User: The target is the transcriptional activator FtrA from Cytophagales.

Target sequence: MVVKERLRRAGLQVVHVELGYAEIVQPARLDTARIRKALEAVGFEYIQGKDEITLEKIRTALLDYIHQLENGSNETLSIYLSQSLGINYTCLSRLFSKAKHISIQKYLVLQKIERVKELLEYGELTLSQIAARLGYSSVHYLSTQFKSVTGKSVSEYKALQKPNRKFLDQL

Starting nanobody: EVQLVESGGGLVQAGGSLRLSCAASGSISDALIMGWYRQAPGKQRVVVASIGYVGTTEYSNSVKGRFTISRDNAKNTVYLQMNSLKPEDTAVYYCWLMDFSDKEYWGQGTQVTVSS

Backbone model:
Amino acid sequence: MVVKERLRRAGLQVVHVELGYAEIVQPARLDTARIRKALEAVGFEYIQGKDEITLEKIRTALLDYIHQLENGSNETLSIYLSQSLGINYTCLSRLFSKAKHISIQKYLVLQKIERVKELLEYGELTLSQIAARLGYSSVHYLSTQFKSVTGKSVSEYKALQKPNRKFLDQL
Amino acid sequence: EVQLVESGGGLVQAGGSLRLSCAASGSISDALIMGWYRQAPGKQRVVVASIGYVGTTEYSNSVKGRFTISRDNAKNTVYLQMNSLKPEDTAVYYCWLMDFSDKEYWGQGTQVTVSS
Repeated sequence: MVVKERLRRAGLQVVHVELGYAEIVQPARLDTARIRKALEAVGFEYIQGKDEITLEKIRTALLDYIHQLENGSNETLSIYLSQSLGINYTCLSRLFSKAKHISIQKYLVLQKIERVKELLEYGELTLSQIAARLGYSSVHYLSTQFKSVTGKSVSEYKALQKPNRKFLDQL
Repeated sequence: EVQLVESGGGLVQAGGSLRLSCAASGSISDALIMGWYRQAPGKQRVVVASIGYVGTTEYSNSVKGRFTISRDNAKNTVYLQMNSLKPEDTAVYYCWLMDFSDKEYWGQGTQVTVSS
């Protein structure tokens, strides 16, 4: 992978690479400017400290959780996060809220609504099917969240939407 | 838990104005939707106005153009500005909040009385 090779050429010992972050062995002399330059050259941000790494793991796990819901998972958010990160949910929630100024649950809803928009653009699922796949207890709750977050009803959003896969294909 | 406390009710003459306030124990930036319901004597509790996360408002037909809902996140407060009041607006007004987990919270209610 090009990212891993570029980090190694910058003199970093790579432990793990995922989409959006990498773990490195902390060098004996920490040069944050050099590390930041190397990561930014490949489109990564330098993340210092255990709390900052944990925050990125929370964000990634929330996106993975949405994917697991679409694959039929029935796990609650709190169980999924605590098991995935090995940290008590209350601690994760407190850390996330303090650092991001938004609750984990609010962030999850915002990400779910982005996924709802994508599924509506594909046009293959009914709103009821979307609600079921994303773990909404009813179409009513999905509709309420959608309108509250986007400012438009699902019907208004669909009416403004042309069937348009080119945005996703071009990006 | 979120606790809601209404204030600003009272007696007012027809054509007058009142401003109801609803103070929340937690940050209302975590509210998905907030609103006001009212219950007239012998009637069911009905929605008056609501405000969503991005500020989208809705009003019942009976209050459109006369009432304005707003929120102030710095004060953790939601307001209902009631203008051009009519005797039929007489009711107990309840603050209502739904959080991002679809849990609902209700205030104790505040009396509004509009005399002719």

Expert: Every structure and binding effect discussed here is predicted by computation, not measured.

User: Numbering sequentially along each chain, what happens with arginine in place of the nanobody's Glu58 and asparagine in place of its Phe100? Glu58 forms a salt bridge with target Lys147, and Phe100 rests on target Lys106 and Val109.

Expert: The pair is expected to hurt badly, and no reliable pose emerges. Arginine may repel Lys147, while asparagine offers little nonpolar surface. The starting design remains the parent sequence, the one each round builds on.

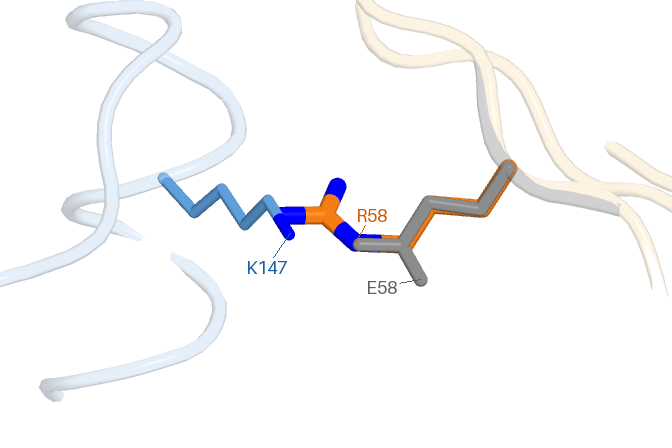
Arginine in place of Glu58, overlaid on the parent's pose near Lys147, with the old side chain gray, the new orange and target residues blue. Here and below, any dashes link polar atoms that lie close in one sampled model; a bond that most other predictions lack is treated as absent in the text.

User: Next come glycine in place of Ser29, methionine in place of Val54 and aspartate in place of Ser101. The serines graze target Lys106 and Gln105 respectively; Val54 lies against target Val149 and shares a backbone hydrogen bond with target Ser148.

Expert: This scores far below the parent sequence and is dropped. Its placement is uncertain, so contacts cannot explain why.

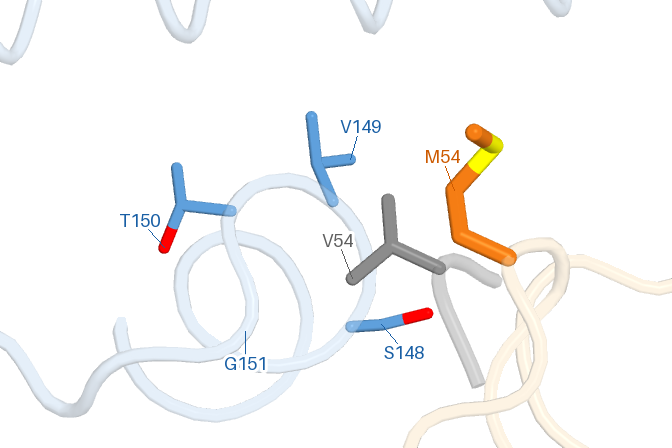
Methionine in place of Val54, near target Ser148 and Val149.

User: What about histidine in place of Tyr53 and asparagine in place of Asp102? Tyr53 contacts target Lys106, Leu110 and Ser148, while Asp102 only brushes target Tyr141 and Gln145.

Expert: The predicted effect is positive, and both enter the parent sequence. His53 loses Leu110 but hydrogen-bonds to Lys106 and keeps a backbone bond with Ser148. Asn102 settles against Tyr141 and hydrogen-bonds to Gln145. Either new bond could contribute.

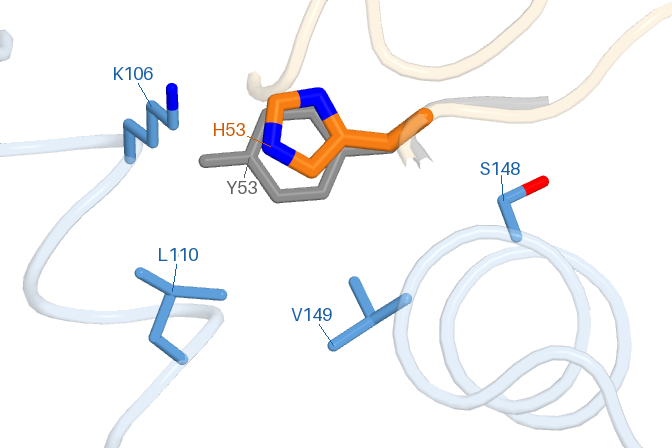
Histidine in place of Tyr53, near target Lys106, Leu110 and Ser148.

User: And valine in place of Asp30, with isoleucine in place of Met98? Asp30 forms a salt bridge with target Lys106; Met98 now only skims target Tyr141 and Thr144.

Expert: The variant is predicted to bind much more weakly and is discarded. It has no trustworthy pose, though losing the charge pair is a plausible cause.

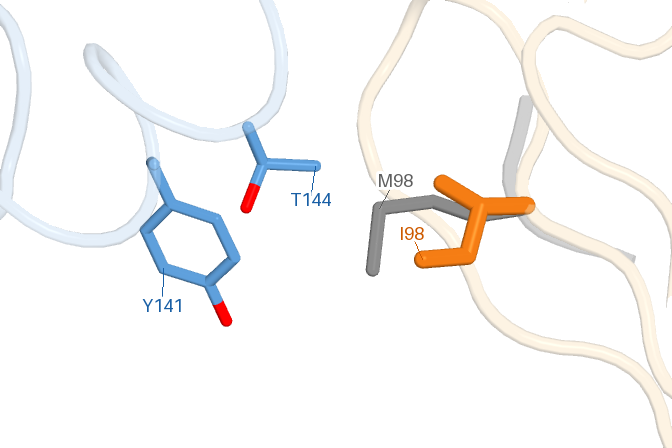
Isoleucine in place of Met98, overlaid on the parent's pose near target Tyr141 and Thr144.

User: Consider tyrosine in place of Phe100 and leucine in place of Asn102. Phe100 covers target Gln105, Lys106 and Val109, and Asn102 holds target Tyr141 and Gln145.

Expert: The predicted effect is strongly negative, so neither stays. The pose is unresolved, but leucine cannot make asparagine's side-chain hydrogen bond, and tyrosine's hydroxyl may fit poorly.

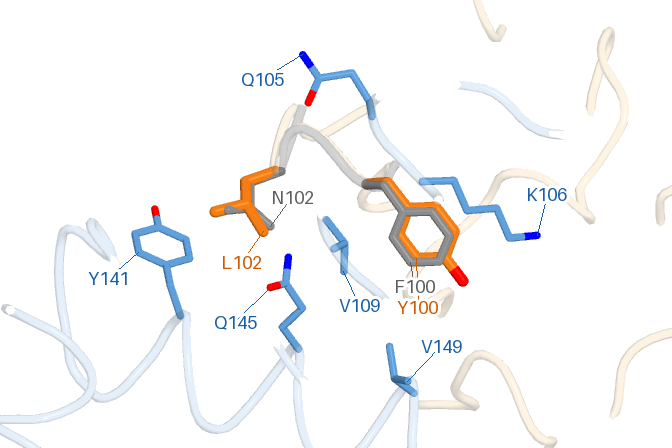
Tyrosine in place of Phe100 and leucine in place of Asn102, near target Val109, Tyr141 and Gln145.

User: How does glutamine in place of Leu32 fare with tryptophan in place of Met98? Leu32 sits against target Gln145 and Ser148; Met98 is at the fringe of target Tyr141 and Thr144.

Expert: It scores well below the parent sequence, which stands. With no dependable pose, lost nonpolar packing at 32 and crowding at 98 are only possibilities.

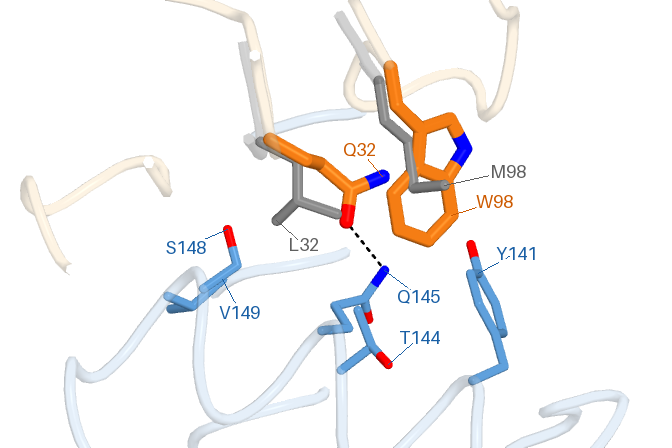
Glutamine in place of Leu32 and tryptophan in place of Met98, near target Tyr141, Gln145 and Ser148.

User: Suppose we put isoleucine in place of Leu32, beside target Gln145 and Ser148, and tyrosine in place of Phe100, over target Gln105, Lys106 and Val109?

Expert: These are expected to hurt considerably and are rejected. The model cannot place the nanobody reliably. Both changes are chemically modest, which suggests at least one site is sensitive to exact shape.

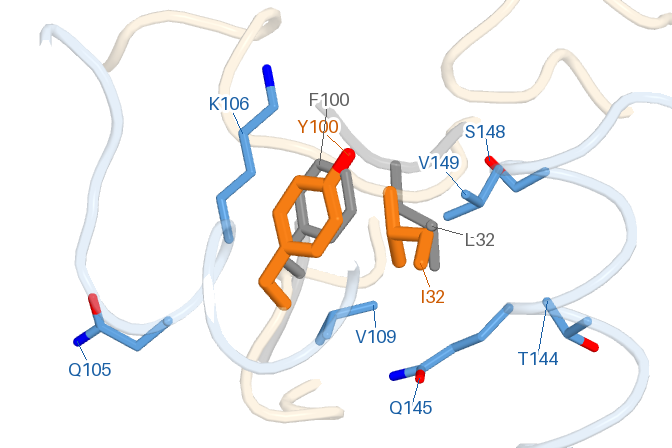
Isoleucine in place of Leu32 and tyrosine in place of Phe100, near target Val109, Gln145 and Ser148.

User: Another round has aspartate in place of Glu58, the partner of target Lys147, and leucine in place of Asn102, which hydrogen-bonds to target Gln145.

Expert: Predicted binding is far weaker, with no settled pose, and the parent sequence is unchanged. Aspartate keeps the charge but may not reach; leucine again removes a hydrogen-bonding group.

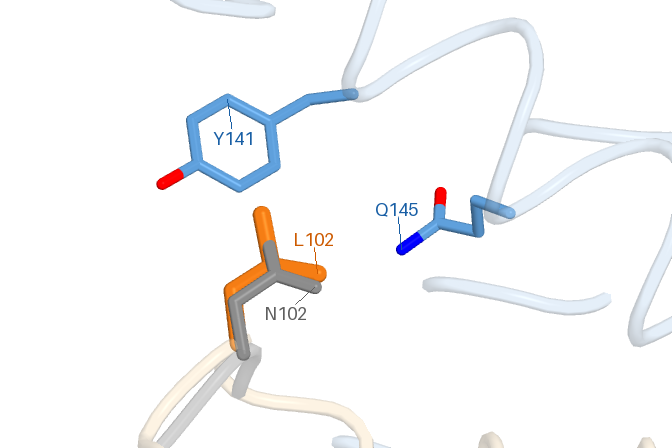
Leucine in place of Asn102, near target Tyr141 and Gln145.

User: What of phenylalanine in place of His53 and aspartate in place of Ser101? His53 hydrogen-bonds to target Lys106 and, by backbone, Ser148; Ser101 grazes target Gln105.

Expert: The predicted effect is sharply negative, and both are dropped. No clear pose results. Phenylalanine lacks the polar atoms of histidine and tyrosine, but Asp101 also appears in an earlier losing variant.

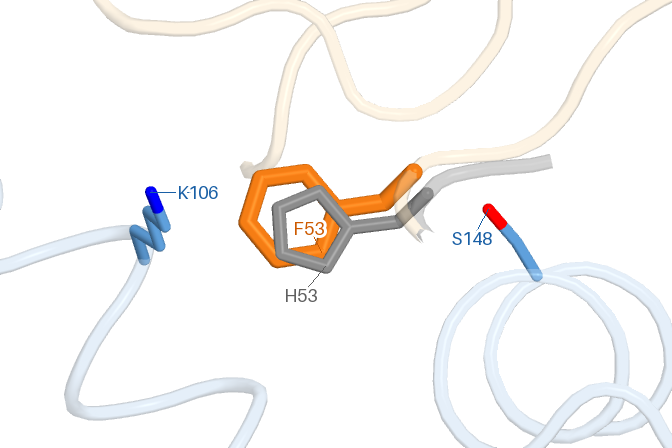
Phenylalanine in place of His53, near target Lys106 and Ser148.

User: Now take proline in place of Leu32, which meets target Gln145 and Ser148, and glutamine in place of His53, which meets target Lys106 and Ser148.

Expert: That scores far below the parent sequence and is set aside. The pose is doubtful; proline may distort its loop, and glutamine gives up a ring's packing surface.

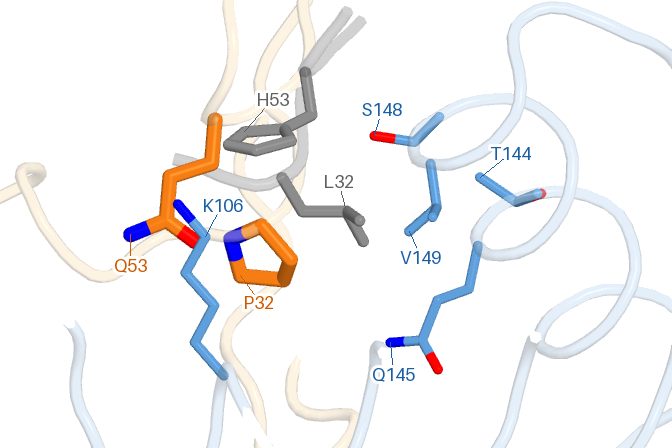
Proline in place of Leu32 and glutamine in place of His53, near target Lys106, Gln145 and Ser148.

User: How about lysine in place of Ser29, phenylalanine in place of Leu32 and tyrosine in place of Phe100? Ser29's backbone now hydrogen-bonds to target Lys106, and the other two keep their earlier contacts.

Expert: The trio is expected to hurt greatly and is not kept. No credible pose forms. Lys29 could repel Lys106, although Tyr100 is a recurring suspect.

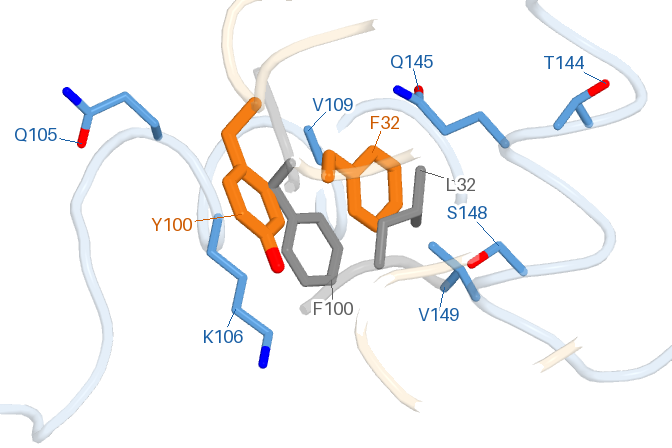
Phenylalanine in place of Leu32 and tyrosine in place of Phe100, near target Val109, Gln145 and Ser148.

User: And tyrosine in place of Asp30, which pairs with target Lys106, plus leucine in place of Ser101, at the edge of target Gln105?

Expert: Much weaker binding is predicted, so the parent sequence holds. Placement is again unreliable. Both variants lacking Asp30 do poorly, hinting that its acidic group matters.

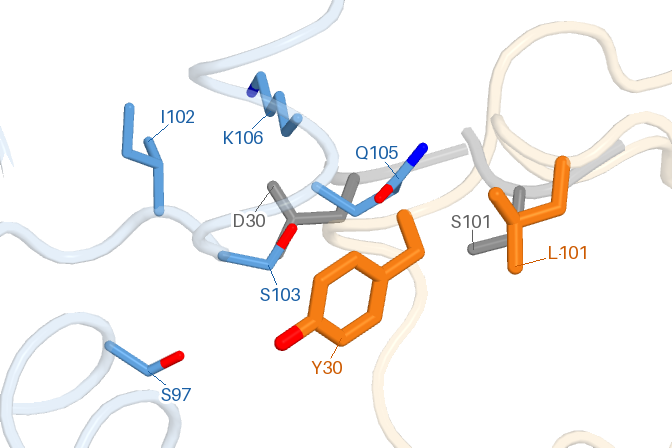
Tyrosine in place of Asp30 and leucine in place of Ser101, overlaid on the parent's pose near target Ser103, Gln105 and Lys106.

User: What follows from tyrosine in place of Leu32 and aspartate in place of Asn102? Both old residues touch target Gln145, with Leu32 also on Ser148 and Asn102 on Tyr141.

Expert: The predicted effect is heavily negative, and neither is retained. There is no firm pose to inspect. Since the starting design tolerates Asp102, the bulky tyrosine seems the likelier problem.

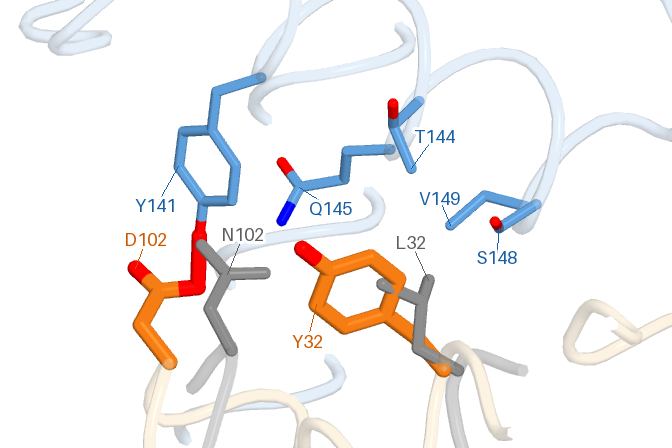
Tyrosine in place of Leu32 and aspartate in place of Asn102, near target Tyr141, Gln145 and Ser148.

User: Then comes valine in place of Ile33, which now just brushes target Ser148, and tryptophan in place of Phe100, on target Gln105, Lys106 and Val109.

Expert: This scores above the parent sequence and replaces it. Trp100 keeps those contacts and reaches target Val149, while Val33 only skims target Thr144 and Ser148. The larger ring probably covers more nonpolar surface, though its effect is not isolated.

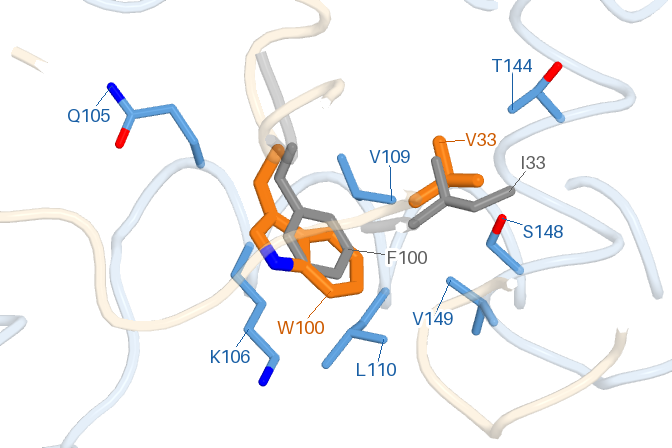
Valine in place of Ile33 and tryptophan in place of Phe100, near target Val109, Ser148 and Val149.

User: What about phenylalanine in place of Trp100, which spans target Gln105, Lys106, Val109 and Val149, with valine in place of Glu104, which grazes target Tyr141?

Expert: The pair is expected to hurt severely and is discarded. No convincing pose remains. Phe100 gives a pose in earlier designs, so losing Glu104 may matter alongside the smaller ring.

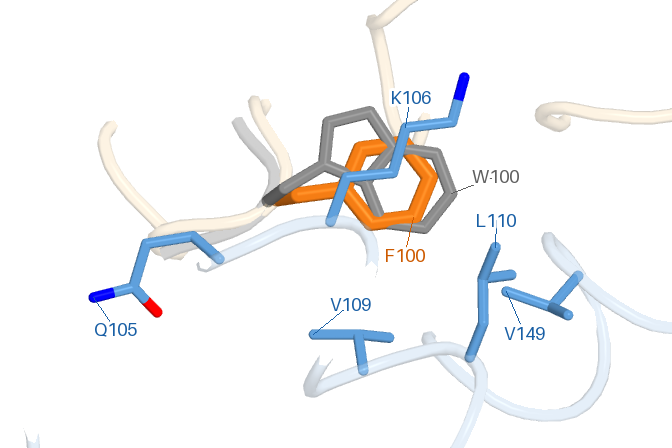
Phenylalanine in place of Trp100, near target Lys106, Val109 and Val149.

User: Consider tyrosine in place of His53, asparagine in place of Val54 and serine in place of Glu58. His53 and Val54 share backbone bonds with target Ser148, Val54 touches target Val149, and Glu58 pairs with target Lys147.

Expert: This variant is predicted to bind more tightly and becomes the parent sequence. Tyr53 leans on Lys106 and Val149, Asn54 hydrogen-bonds to the backbone of Ser148 and Val149, and Ser58 hydrogen-bonds to Lys147. The nanobody's Met98 also meets target Thr144, and Trp100 gains a backbone bond to target Gln105. Asparagine may suit exposed backbone at this helix end, and the salt bridge appears replaceable.

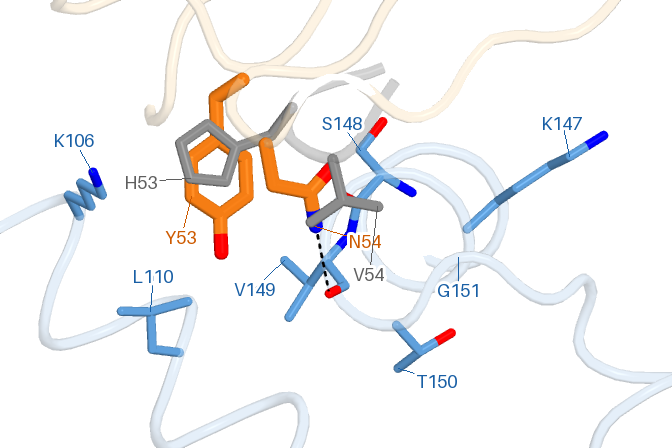
Tyrosine in place of His53 and asparagine in place of Val54, near target Lys106, Ser148 and Val149.

User: And valine in place of Ala31, with alanine in place of Gly52? Neither old residue touches the target consistently.

Expert: They are expected to help, and both are kept. Ala52 nestles against target Ser148, perhaps filling a small gap, while Val31 still makes no lasting contact. Elsewhere, Asp30 hydrogen-bonds to target Ser103, Trp96 meets target Thr144, and Asn102 packs against target Gln145.

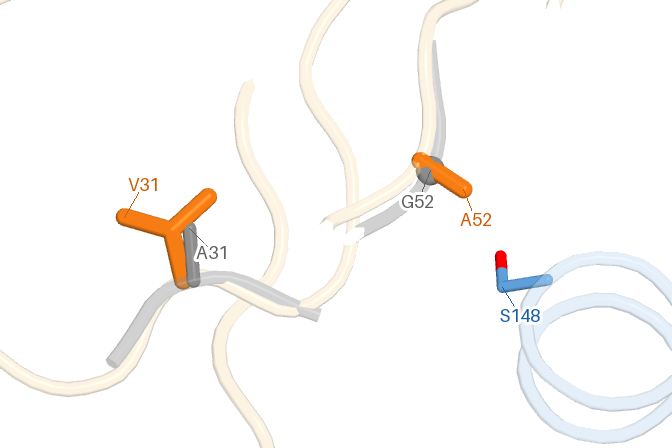
Valine in place of Ala31 and alanine in place of Gly52, with target Ser148.

User: Which design is best overall?

Expert: This last one scores far above the start and has a confidently predicted interface.

Final sequence: EVQLVESGGGLVQAGGSLRLSCAASGSISDVLVMGWYRQAPGKQRVVVASIAYNGTTSYSNSVKGRFTISRDNAKNTVYLQMNSLKPEDTAVYYCWLMDWSNKEYWGQGTQVTVSS

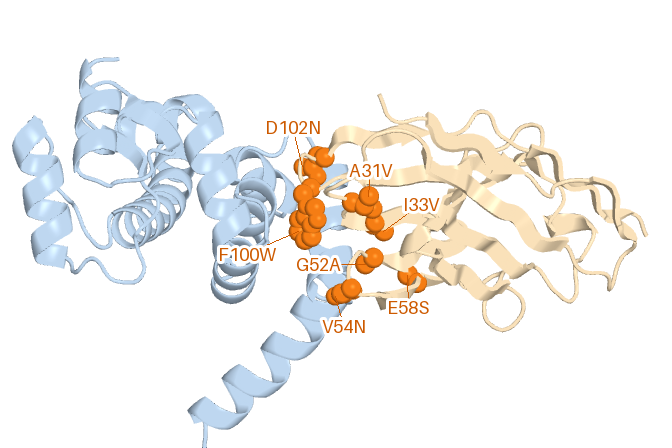
The final complex, with the target pale blue, the nanobody pale orange and side chains differing from the start as orange spheres.

User: What does this target want from a binder?

Expert: The predictions favor large aromatics over target Lys106 and Val149: Tyr53 and Trp100, the latter also covering Val109 and Leu110. Along the target helix from His140 to Val149, they favor packing by Leu32, a small Ala52, Trp96 and Met98. Polar partners complete the interface: Asp30 for target Ser103, Ser58 for Lys147, Asn102 for Gln145 and Glu104 for His140.

They disfavor variants that replace Leu32 or Asp30, or carry tyrosine or asparagine at 100, arginine at 58, aspartate at 101, or leucine at 102. Every substitution comes with others, so these preferences for individual positions remain inferences.